# Side-chain edits in a minibinder against a DUF2087 domain-containing protein

Target, a DUF2087 domain-containing protein from Streptomycetaceae (possibly a single domain of it): MFAAGQSRAEQVVAGRGVEAFFRDGRLTSVPRKPGRREELLAHLTRTLFTEGRPYTEREVNDTIRTVHEDCSALRRHLVEGGFLARTKDGSSYHRVR

Starting minibinder, 91 residues: SKIEKVEKKLVEIMRALGMSEDKARKAAGRLAKLYEPLKSSPGGAEDFAKIVAFLLASIIRGRIEKLSEERKREVAKLVRELVPLLEELEQ

Modelled complex:
């Protein structure tokens, strides 16, 4: 087994598939297909956000802006996909997965 | 600091890829900023190294074909020098 729990083909596709959405180090679009979007959002969450730590909306936005100018849409996708959770009063976000 | 060494090396790489000083500093700074939310997380420096390598590869891929062979070798040398700097963050 090339990697624990994943085939080599799956690892290559995941890496190459996510790379396809970046140009010059910036995310160019969010894919509309659910599987591709899930891969991208999981990648972004793991690399941009820390478990066990609250973020303000400003902090979330600033973090996203390092790779994507339209932070509001991407933030919404991250919450809707269950990667970030927003508190009921909207005052903070935290990484779920 | 260790992250400042990484950022300086990233500037050198961006300059070798043909960016102006100003653009190189902005691009390198953008990548280096990814470390701030990761530095206090278990495994965060390792994650940072992986995402920086991923994004840097995207930047190189978009620019490398236009470079002379001399500049391509310079870029390769600088990328090799970046690796140990990233490893220092992981300690």
């Amino acid at each position: 087994m090339f990697a624990a729990g994943q085939s080599r083909a799956e690892q290559v596709v995941a890496g190459r598939g996510v790379e396809a959405f970046f140009r010059d180090g910036r995310l160019t679009s969010v894919p509309r297909k659910p599987g591709r979007r899930e891969e991208l959002l999981a990648h972004l969450t793991r690399t941009l956000f820390t478990e066990g730590r609250p973020y303000t909306e400003r902090e979330v936005n600033d973090t996203i802006r390092t790779v994507h100018e339209d932070c509001s849409a991407l933030r919404r996708h991250l919450v809707e996909g269950g990667f970030l959770a927003r508190t009921k009063d909207g005052s903070s976000y935290h990484r779920v997965r | 600091s260790k992250i400042e060494k990484v950022e300086k090396k990233l500037v050198e790489i961006m300059r070798a890829l043909g960016m102006s000083e100003d653009k190189a500093r902005k691009a390198a700074g953008r990548l280096a900023k990814l470390y701030e939310p990761l530095k206090s997380s278990p495994g965060g420096a390792e994650d940072f190294a992986k995402i920086v390598a991923f994004l840097l590869a995207s930047i190189i891929r978009g620019r490398i074909e236009k470079l002379s062979e001399e500049r391509k070798r310079e870029v390769a040398k600088l990328v090799r020098e970046l690796v140990p700097l990233l490893e220092e963050l992981e300690q």

The target site combined a loop bearing F22, D24, G25 and R26 with a helical surface that included H43, T47, L48, T63, T66 and V67. Its other charged residues included E19, R53, E59, D62 and E69. The binder faced this site mainly with helices 2 and 3.

All structures and binding outcomes described here were computed, not measured. Each step made one edit to the parent sequence, meaning the best binder up to that point.

## Step 1

Changing R to L at position 63 sharply reduced predicted binding, and the edit was dropped. Binder R63, in helix 3, had formed a salt bridge with target D24. With leucine, which cannot pair with a carboxylate, the binder could not be placed reliably.

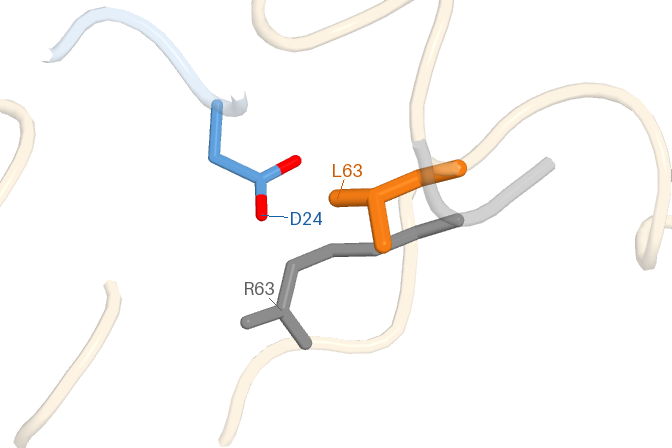
R to L at position 63 near target D24, with the old side chain gray, the new one orange and target residues blue. Throughout, dashed lines are the polar contacts of just the one model drawn; the discussion ignores those that don't recur across predictions.

## Step 2

The edit L to Q at position 34 left predicted binding about unchanged and was not kept. In helix 2, binder L34 had rested against target T66. Glutamine preserved that contact and hydrogen-bonded to target T63, but the binder shifted, and its F54 and L55 lost some packing. These changes may have offset each other.

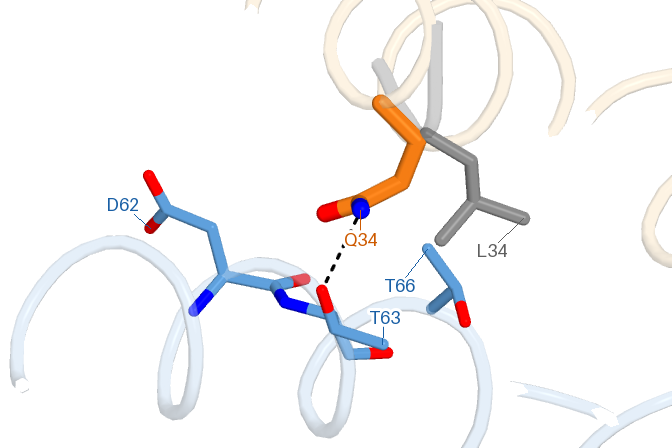
L to Q at position 34 with target D62, T63 and T66, the old binder superimposed on the new pose.

## Step 3

R to L at position 30 was strongly disfavored by the calculation and was discarded. Binder R30, in helix 2, had hydrogen-bonded to the backbone of target D24, G25 and T66. The leucine variant had no dependable binding geometry, suggesting that a hydrophobic side chain suited this polar patch poorly.

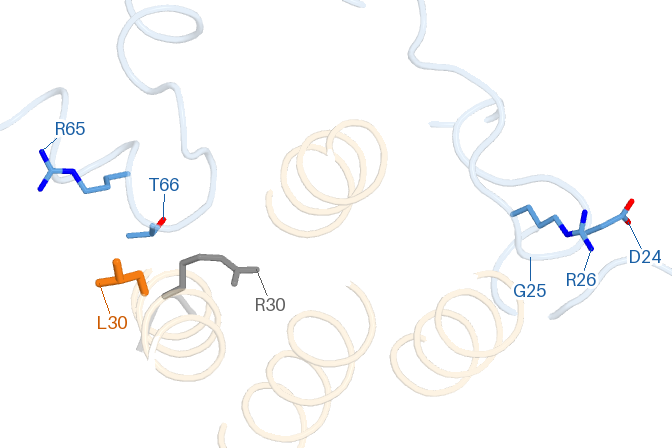
R to L at position 30 with target D24, G25, R26, R65 and T66.

## Step 4

Predicted affinity fell with R to Y at position 63, so the parent sequence stood. The salt bridge to target D24 was again lost, and the binder's placement was uncertain. Tyrosine can donate a hydrogen bond but is neutral, so both edits here pointed to a need for positive charge.

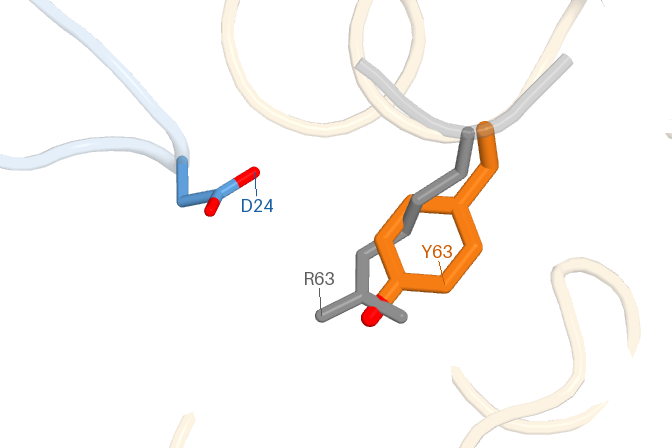
R to Y at position 63 beside target D24.

## Step 5

With R to D at position 30, the modelled interface improved greatly, and the edit was carried forward. Despite its backbone hydrogen bonds, arginine had held a positive charge close to target R26. Aspartate formed a salt bridge with that residue instead, although it lay near target E69.

The binder also shifted: its K23 paired with target D24 and its K33 met target D62, while its I51 and F54 lost some contacts. Turning repulsion into attraction at target R26 was the likeliest source of the gain.

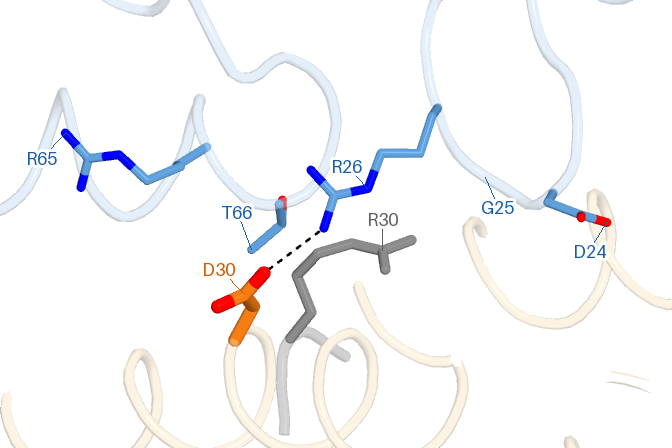
R to D at position 30 with target D24, G25, R26, R65 and T66.

## Step 6

The edit R to Y at position 61 made the design much less likely to bind, by the model, and was rejected. Binder R61, in helix 3, had both lain against target E19 and formed a salt bridge with it. Tyrosine kept only the packing, which implied that the charge pair was what mattered. Binder K33 also lost touch with target D62.

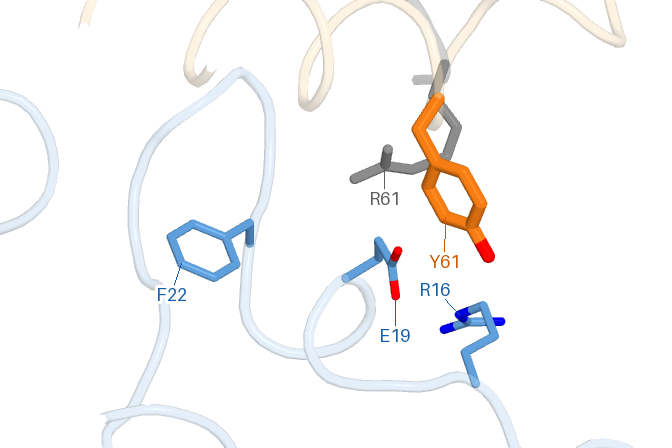
R to Y at position 61 with target R16, E19 and F22.

## Step 7

Predicted affinity rose with P to S at position 37, which entered the parent sequence. In helix 2, proline had contacted target E59 and made a backbone hydrogen bond to target R53. Serine instead touched target D62 and hydrogen-bonded to it.

Nearby, binder L38 reached target E59, binder S41 moved its hydrogen bond from target R53 to E59, and binder D47 traded packing against target T50 for a salt bridge with R53. The new hydroxyl, this rearranged network or relief of proline strain in the helix could each have contributed.

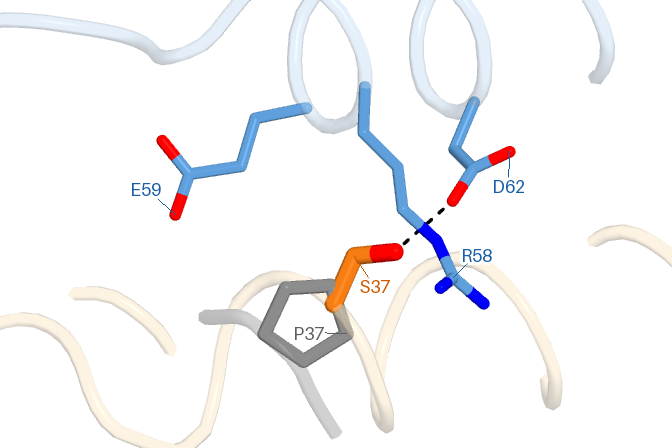
P to S at position 37 with target R58, E59 and D62, the old binder superimposed on the new pose.

## Step 8

The modelled interface deteriorated markedly with L to K at position 34, and leucine was retained. Binder L34 by then lay against target D62, T63 and T66, whereas lysine reached only T66. Binder L31, S37 and L38 lost packing too. Since neutral glutamine had been tolerated in an earlier parent sequence, the cost may have come from partly burying a charge that found no partner.

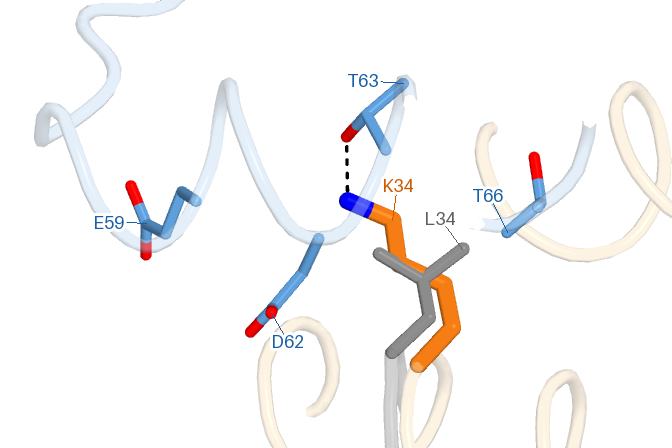
L to K at position 34 with target E59, D62, T63 and T66.

## Step 9

Changing K to S at position 50 had little effect on predicted affinity and was not adopted. Binder K50, in helix 3, had only grazed target T50, and serine made no lasting contact, so there was apparently little to lose. Binder S41 regained a hydrogen bond to target R53 without evident benefit.

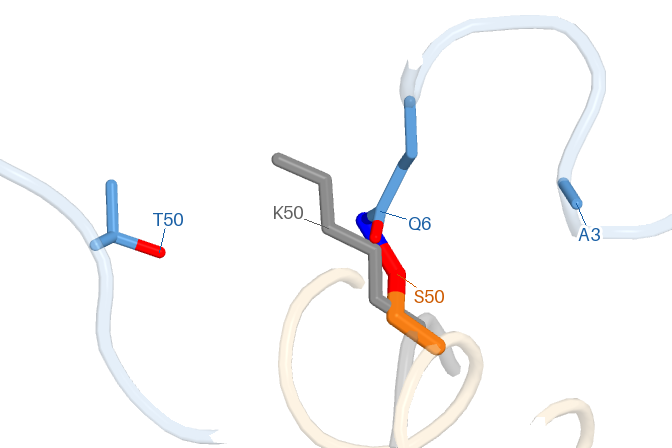
K to S at position 50 with target A3, Q6 and T50.

## Step 10

A to M at position 53 was neither favored nor disfavored by the calculation, and alanine stayed. Neither side chain at this helix 3 position engaged the target consistently, so the added bulk seemed to go unused.

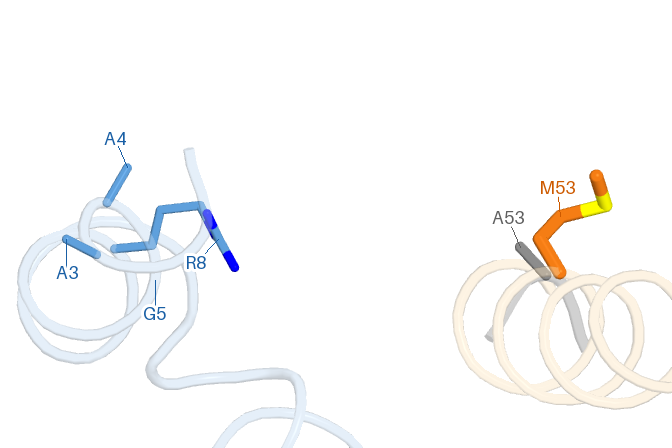
A to M at position 53 with target A3, A4, G5 and R8.

## Step 11

Predicted binding was essentially unchanged by E to R at position 87, which was set aside. This helix 4 position had no stable contact with the target before or after, probably explaining why even a charge reversal was tolerated.

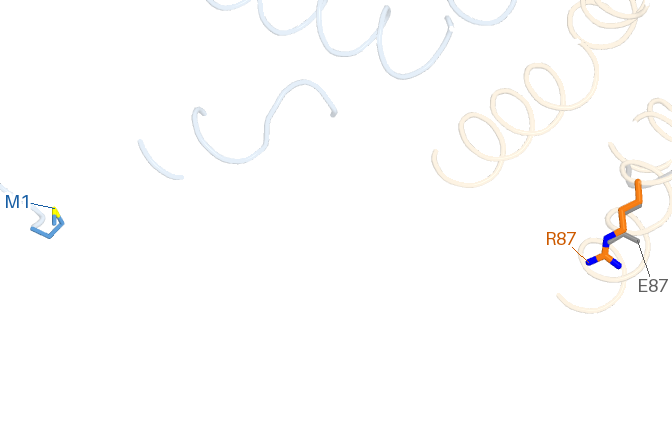
E to R at position 87 with target M1.

## Step 12

After E to D at position 90, predicted affinity stayed about level, and the parent sequence was kept. The edit shortened an acidic side chain in helix 4, and neither version held a contact with the target.

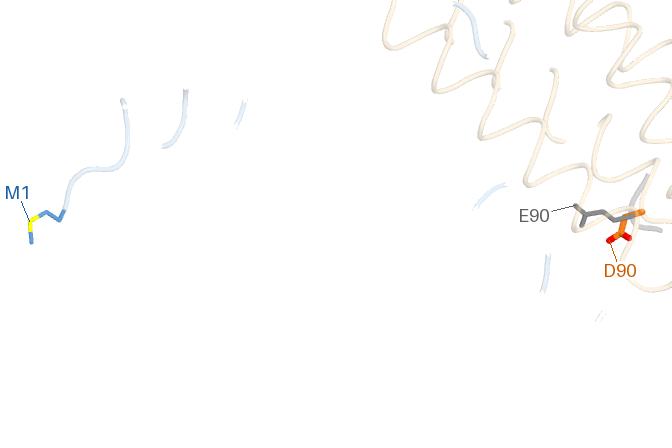
E to D at position 90 with target M1.

## Step 13

With I to H at position 51, the design was about as likely to bind, by the model, and isoleucine remained. Binder I51, in helix 3, had touched target L48. Histidine also reached target T63 and T66, hydrogen-bonding to the latter, while binder S58 lost its bond to the backbone of target G25. That loss, or the cost of burying a polar ring, may have cancelled the added contacts.

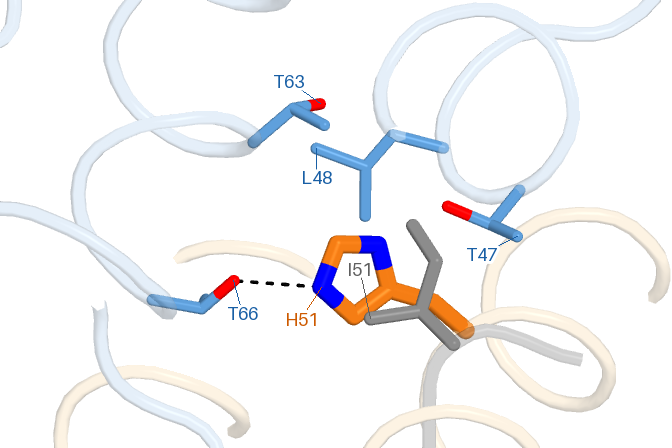
I to H at position 51 with target T47, L48, T63 and T66.

## Step 14

F to W at position 54 improved predicted binding and was carried forward. From helix 3, phenylalanine had contacted target H43 and T47. The larger indole kept both and extended to target F22 and V67. It offered more surface as well as a polar NH group, and this comparison could not tell which mattered.

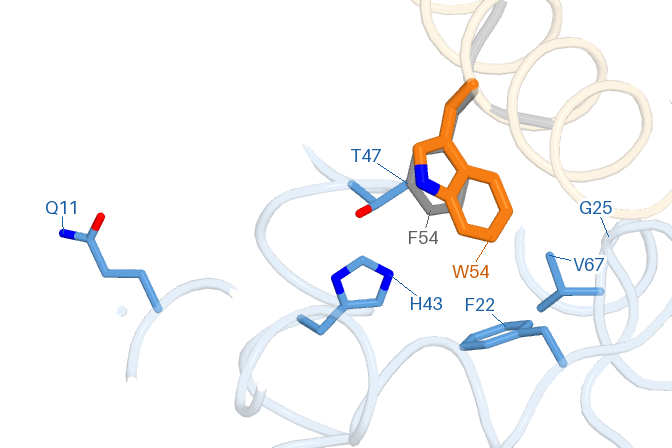
F to W at position 54 with target Q11, F22, G25, H43, T47 and V67.

## Step 15

The edit W to Q at position 54 left predicted affinity about the same, and tryptophan was retained. Glutamine touched only target T47, giving up F22, H43 and V67. The contacts did not explain this tolerance, which cautioned against crediting tryptophan's advantage over phenylalanine to size alone.

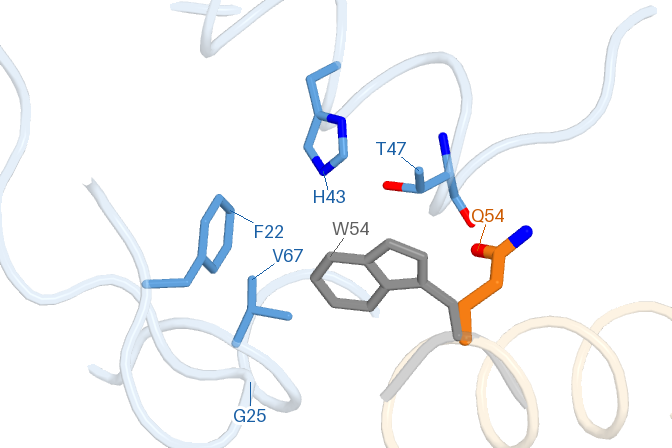
W to Q at position 54 with target F22, G25, H43, T47 and V67.

## Step 16

Predicted affinity fell steeply with M to F at position 19, and the edit was dropped. Both side chains at this binder loop position lay against target D24, and in the variant binder K33 came close to the like-charged target R65. A rigid ring may have fitted less well than flexible methionine, but the contacts hardly accounted for so large an effect.

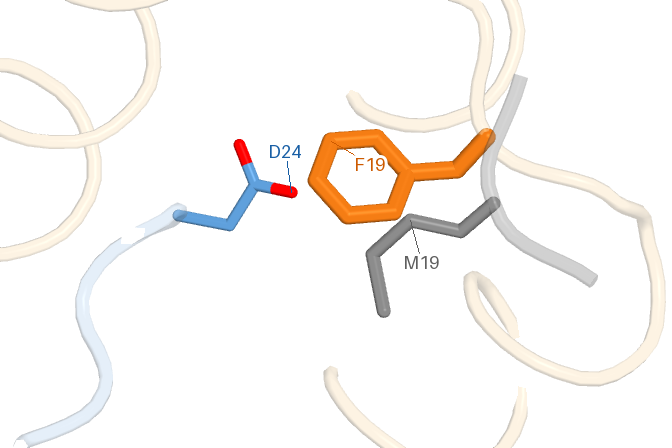
M to F at position 19 beside target D24.

## Final design and target preferences

The best design of the series carried R to D at position 30, P to S at position 37 and F to W at position 54. Its interface was modelled with confidence, and its predicted binding was far better than that of the starting design.

Final sequence: SKIEKVEKKLVEIMRALGMSEDKARKAAGDLAKLYESLKSSPGGAEDFAKIVAWLLASIIRGRIEKLSEERKREVAKLVRELVPLLEELEQ

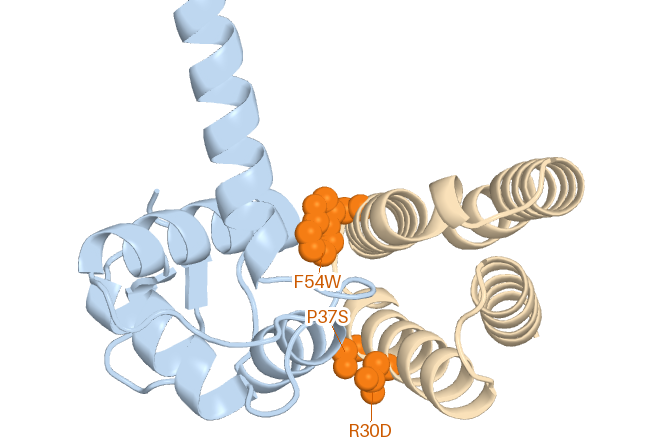
The final complex, with the target pale blue, the binder pale orange and side chains that differ from the start as orange spheres.

The predictions favored complementary charges: aspartate at binder position 30 facing target R26, and arginines at positions 61 and 63 facing target E19 and D24. Every uncharged replacement tried at these positions was disfavored.

Along the target helix bearing E59, D62, T63 and T66, the calculation preferred serine to proline at binder position 37, and accepted leucine or glutamine at 34, but not lysine. At binder position 54 it favored tryptophan over phenylalanine, with glutamine about equal to tryptophan, and at 19 it strongly preferred methionine to phenylalanine. Binder position 51 accepted isoleucine or histidine, while edits at 50, 53, 87 and 90 made little difference.

Overall, the predictions favored a binder that preserves its salt bridges, keeps an uncharged side chain at position 34, and avoids both a positive charge at 30 and an aromatic ring at 19.